# Mutating a minibinder against a MarR family regulator

The surface that the starting binder covers is largely helical and rich in arginine and lysine, with exposed leucines and a histidine among the charges. It belongs to a DNA-binding MarR family transcriptional regulator from Roseobacteraceae. All structures and binding changes described here are computed, not measured in the laboratory.

Target sequence: MTAAKDRVRLWLRLLKVVRGIEHQLRDNLRRDYNTTLPRFDVMSALSRHPEGLKMSQLSGVLRVSNGNVTGIADRLSDEGFVERIAVPGDRRATRLRLTREGEAEFARQALSHEKWVDLMLTDVTPEDARAMAARLQAFADAADRADMEMNKKEPENAQ

Starting binder, 91 residues: MTQEELDRFFEEFEEAYASGKLDEVFDVDDGIQDLADLALSFVIDQWEKNEPIDEEKFQRYIDRLEKYSGGEYAKEAIAFLRFVAELLKSQ

The binder meets this surface mainly through its second helix, which sets acidic side chains against the basic ones and hydrophobic side chains against target Leu12 and Leu15. Each design is made from, and compared with, the current lead, initially the starting binder.

## 1. D27G/D34E

With D27G/D34E, predicted binding goes down. Both positions lie in helix 2. In the lead, binder Asp27 rests on target Thr36 and pairs with Arg39, while binder Asp34 hydrogen-bonds to target His23 and forms salt bridges with Arg26 and Arg30. The mutant cannot be placed reliably, and this design alone cannot apportion the loss.

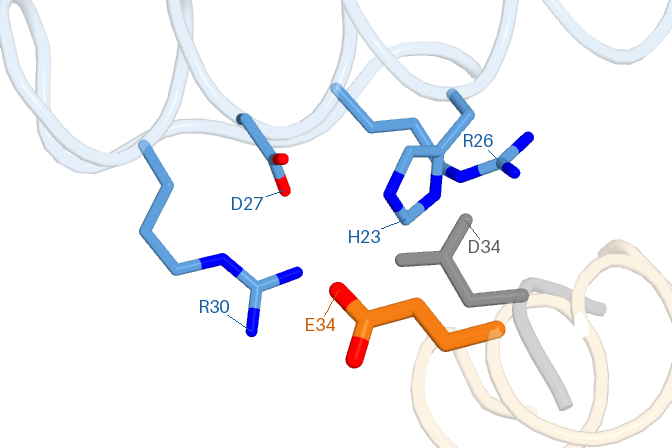
D34E near target His23, Arg26 and Arg30, with the old side chain gray, the new one orange and target residues blue. Throughout, dashed lines are the polar contacts of just the one model drawn; some don't hold up in repeat predictions, and the text doesn't count them.

## 2. D37W

Compared with the current lead, D37W produces looser predicted binding. Binder Asp37, in helix 2, forms salt bridges with target Arg19 and Arg26, though it also lies near the like-charged Glu22. No dependable pose emerges with tryptophan. Losing the bridges probably costs more than relieving the repulsion gains.

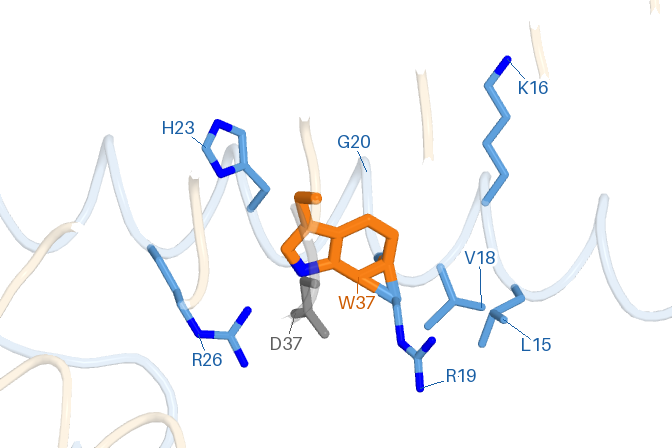
D37W beside target Arg19, His23 and Arg26.

## 3. D27G

Against the target, D27G makes for a worse predicted binder. Glycine has no side chain to reach target Thr36 or Arg39 and may also loosen helix 2, although the new arrangement is uncertain. This mutation could therefore account for the loss in design 1.

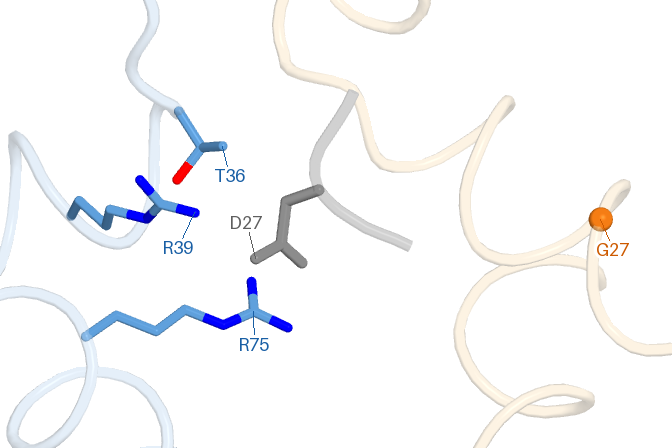
D27G laid onto the lead's pose, near target Thr36 and Arg39.

## 4. S41R

From what the model says, S41R likely diminishes binding. Binder Ser41, in helix 2, only grazes target Lys16. The mutant has no trustworthy pose, but a long, positive side chain plausibly suits this basic patch poorly.

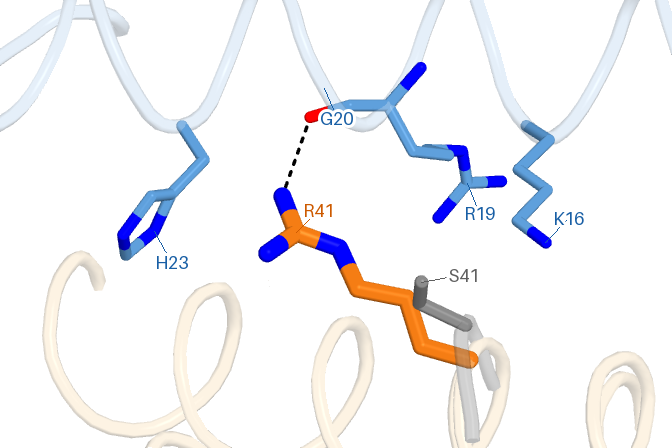
S41R facing target Lys16 and Arg19.

## 5. L40R

Modelled binding falls with L40R. Binder Leu40, in helix 2, lies against target Leu15 and Arg19. Where the arginine settles is unclear; it presumably brings unwelcome positive charge between a hydrophobic residue and another arginine.

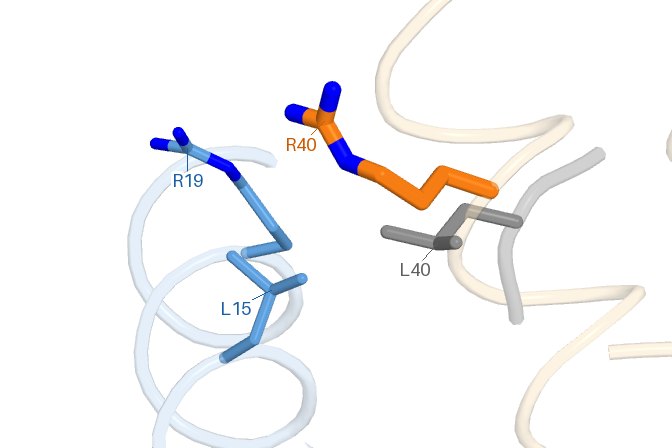
L40R next to target Leu15 and Arg19.

## 6. D34F/D37E

Relative to the current lead, D34F/D37E is expected to bind more loosely. The two binder aspartates together engage target Arg19, Arg26 and Arg30. Phenylalanine removes one charge and glutamate extends the reach of the other. Either could be responsible, and the resulting complex is too uncertain to interpret.

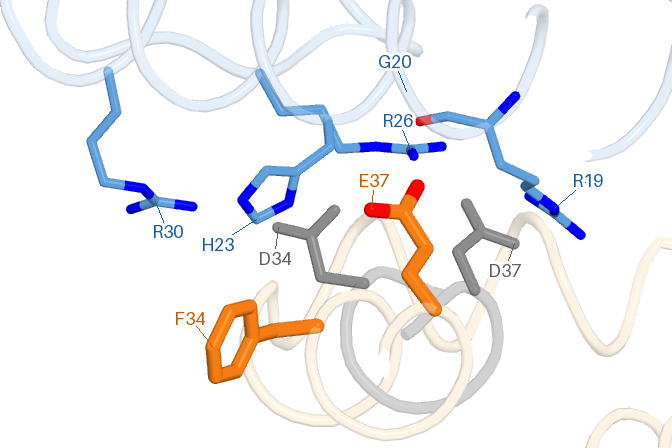
D34F/D37E among target Arg19, His23, Arg26 and Arg30.

## 7. E48D

E48D makes for a poorer binder in the prediction. Binder Glu48, late in helix 2, pairs with both target Arg13 and Lys16. Aspartate keeps the charge but is one methylene shorter, and the binder loses its well-defined placement. Reach therefore seems to matter as well as charge.

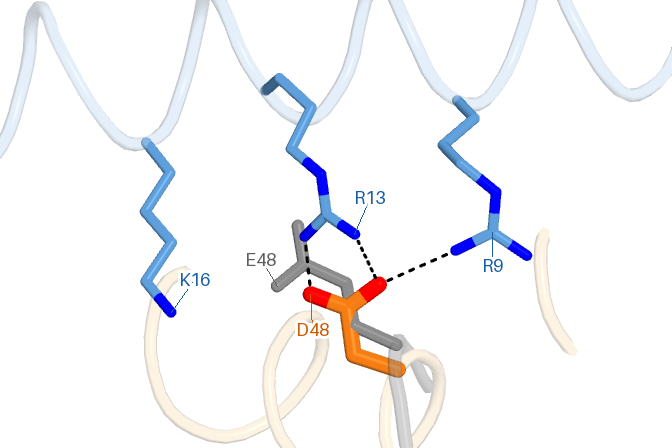
E48D near target Arg13 and Lys16.

## 8. D34E

According to the model, D34E likely enhances binding by a large margin. Binder Glu34 keeps the hydrogen bond to target His23 and the salt bridge to Arg30, and still touches Arg26 without pairing with its charge. Elsewhere, binder Phe9 gains contact with target His23, and binder Asp30 leaves target Thr36.

These contacts do not readily explain so large a gain; the longer side chain may let the helix seat more comfortably. The result also implicates D27G in design 1. The D34E design becomes the current lead.

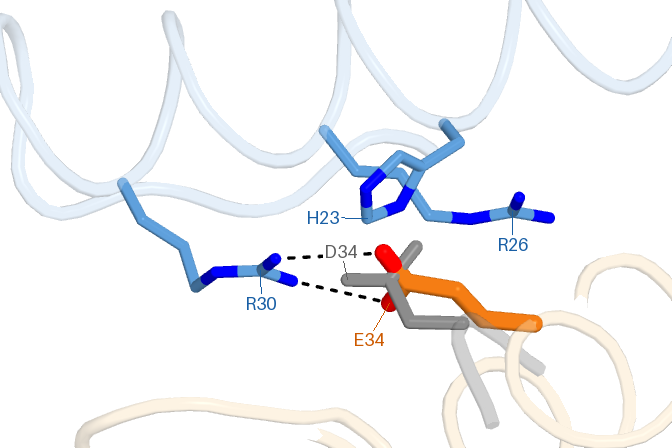
D34E with target His23, Arg26 and Arg30.

## 9. D27N/L40V

With D27N/L40V, predicted binding drops sharply. In the current lead, binder Asp27 hydrogen-bonds to target Thr36 and pairs with Arg39, whereas binder Leu40 no longer makes a consistent contact. The mutant's position is unresolved. Loss of the charge would fit the D27G result, but valine, which favors helices less than leucine, may contribute.

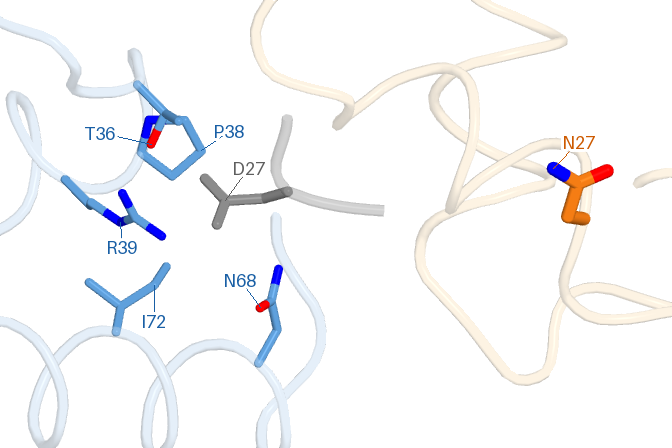
D27N laid onto the lead's pose, near target Thr36, Pro38 and Arg39.

## 10. Y73D

Compared with the current lead, Y73D produces tighter predicted binding. Binder Tyr73, in helix 4, lies against target Arg63 and Val64, whereas Asp73 hydrogen-bonds to target Asn68. A small hydrogen-bond acceptor apparently suits this junction of loop and helix better than an aromatic ring. Y73D is carried forward with D34E.

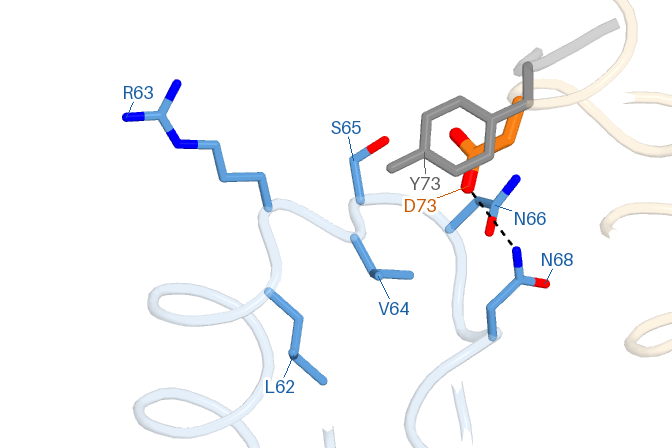
Y73D beside target Arg63, Val64, Ser65 and Asn68.

## 11. F26L/D30K

F26L/D30K makes for a far worse predicted binder. In helix 2 of the lead, Phe26 now sits on target Ile72, while Asp30 touches target Pro38 and forms a salt bridge with Arg26. No credible pose remains after mutation. Lysine could repel the arginine and leucine could cover Ile72 less fully, but their effects are not separated here.

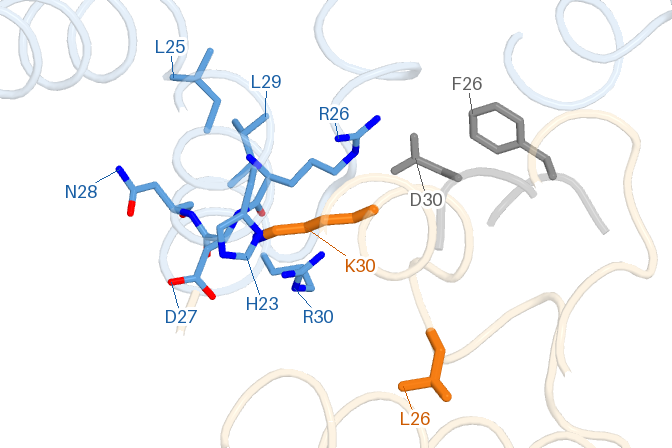
F26L/D30K laid onto the lead's pose, with target His23, Arg26 and Arg30.

## 12. V84L

The model indicates that V84L likely diminishes binding greatly. Binder Val84, in helix 4, only brushes target Trp11 and Leu12, and the mutant cannot be positioned with confidence. Such marginal contacts do not explain the loss; the larger leucine may disturb the binder's own packing.

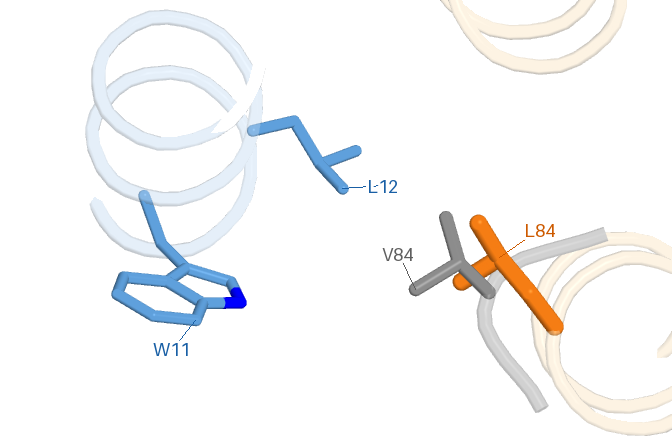
V84L near target Trp11 and Leu12.

## 13. F26L/L87F

Computed binding goes down steeply with F26L/L87F. The mutations alter two hydrophobic contacts, binder Phe26 on target Ile72 and binder Leu87, in helix 4, on target Trp11. The new contacts are uncertain. F26L is shared with design 11, but neither design isolates it, and crowding at Trp11 is also plausible.

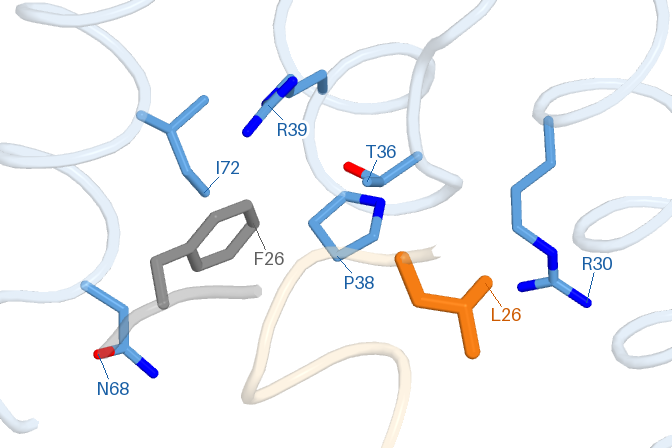
F26L laid onto the lead's pose, near target Pro38, Asn68 and Ile72.

## 14. D30H

Set against the current lead, D30H produces much looser predicted binding. Histidine cannot reproduce the salt bridge from binder Asp30 to target Arg26, and its ring may fit poorly beside Pro38. Although no reliable pose is available, the result suggests a need for a small acidic residue, consistent with design 11.

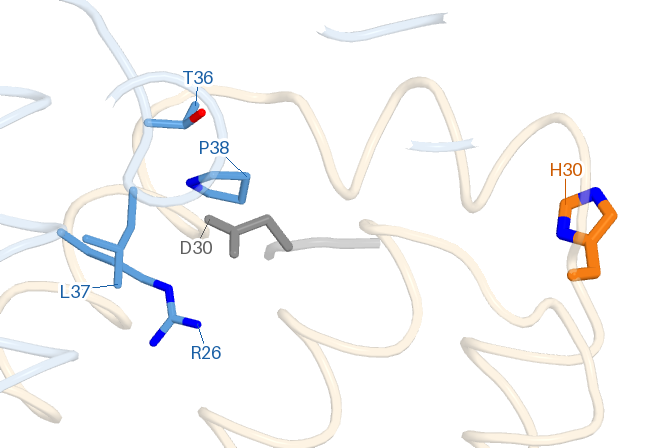
D30H laid onto the lead's pose, beside target Arg26 and Pro38.

## 15. F26Y/S41I

Against the target, F26Y/S41I makes for a better predicted binder. Binder Tyr26 keeps the contact with target Ile72 and extends it to Asn68 and Gly71. Binder Ile41 lies against target Lys16 and Arg19, where serine scarcely reached the lysine. Hydrogen bonds also appear from binder Asp29 to target Asn68 and from binder Asp73 to the backbone of target Ser65.

Isoleucine plausibly uses the aliphatic stems of the basic residues without the repulsion suspected for S41R, though neither mutation can be credited alone. Both join the current lead.

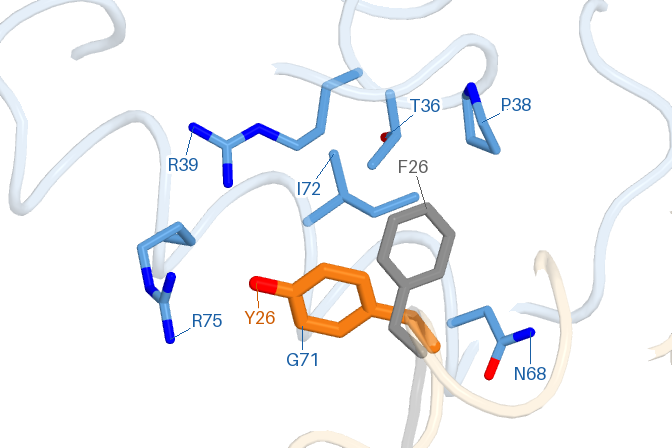
F26Y against target Asn68, Gly71 and Ile72.

## 16. F9Y

By the model's account, F9Y likely weakens binding. Binder residue 9, in helix 1, touches target His23 with either ring. Elsewhere, binder Asp27 gains contact with target Thr36, but binder Glu24 loses its salt bridge to target Arg75, and binder Tyr26 leaves target Asn68 and Gly71. The added hydroxyl may shift the binder enough to cost these contacts.

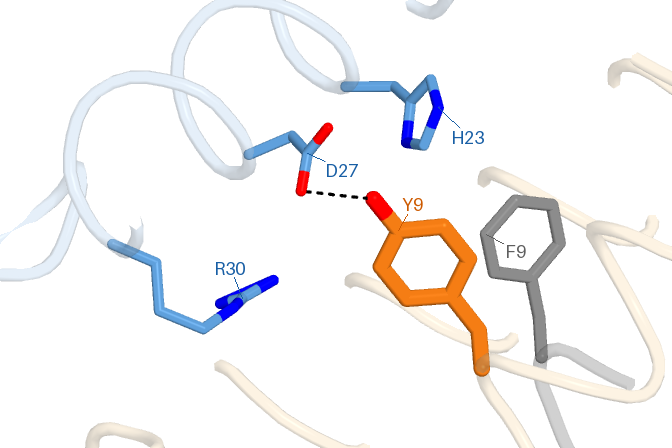
F9Y near target His23, Asp27 and Arg30.

## 17. V25K

With V25K, predicted binding stays about the same. Binder Val25, in helix 2, skims target Asn68, and lysine similarly skims target Asn34 and Thr36. Binder Glu24, Tyr26 and Asp73 lose contacts with target Arg75, Asn68 and Ser65, respectively, so the contacts do not explain the neutral outcome. The mutation is not retained.

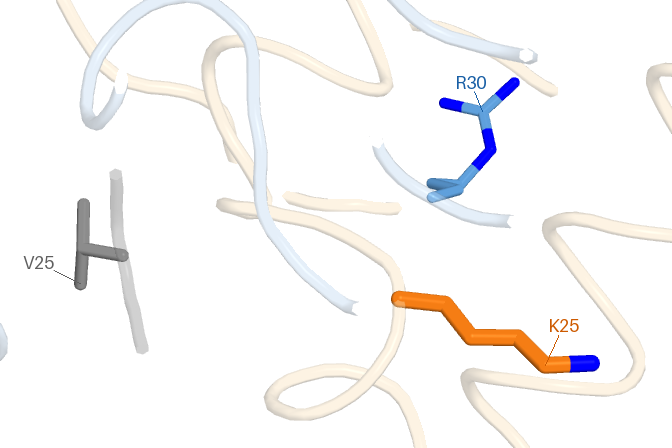
V25K near target Arg30, with the lead laid onto the new pose.

## What the target wants from a binder

The best design overall is design 15, which carries F26Y/D34E/S41I/Y73D. Its interface is confidently modelled, and its predicted binding is far better than that of the start.

Final sequence: MTQEELDRFFEEFEEAYASGKLDEVYDVDDGIQELADLALIFVIDQWEKNEPIDEEKFQRYIDRLEKYSGGEDAKEAIAFLRFVAELLKSQ

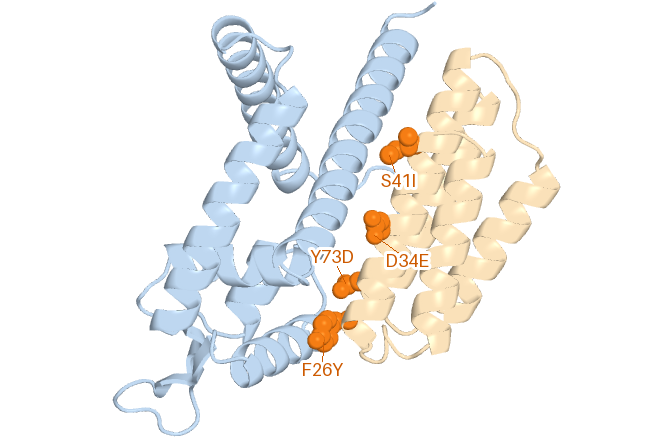
The final complex, with the target pale blue, the binder pale orange and the mutated side chains as orange spheres.

The predictions favor an acidic stripe along binder helix 2, with side-chain length matched to each site. Binder Asp30 and Asp37 pair with target Arg26, and Asp37 also with Arg19. Glutamate is preferred to aspartate at binder position 34, facing target His23 and Arg30, and at 48, facing target Arg13 and Lys16.

Beside this stripe they favor nonpolar packing. Binder Tyr26 and Ile41, supported as a pair, cover target Ile72 and the Lys16/Arg19 patch, respectively. Binder Ile44, Trp47, Phe80, Leu87 and Leu88 cover target Trp11, Leu12 and Leu15, although none is tested alone. Binder position 73 does better with aspartate, which hydrogen-bonds to target Ser65 and Asn68, and position 9 with phenylalanine than with tyrosine.

The predictions disfavor arginine at binder positions 40 and 41, rings in place of Asp30 or Asp37, and leucine at 84. They also support keeping binder Asp27, whose replacement by glycine is costly in the starting binder, even though it makes no steady contact in the final complex.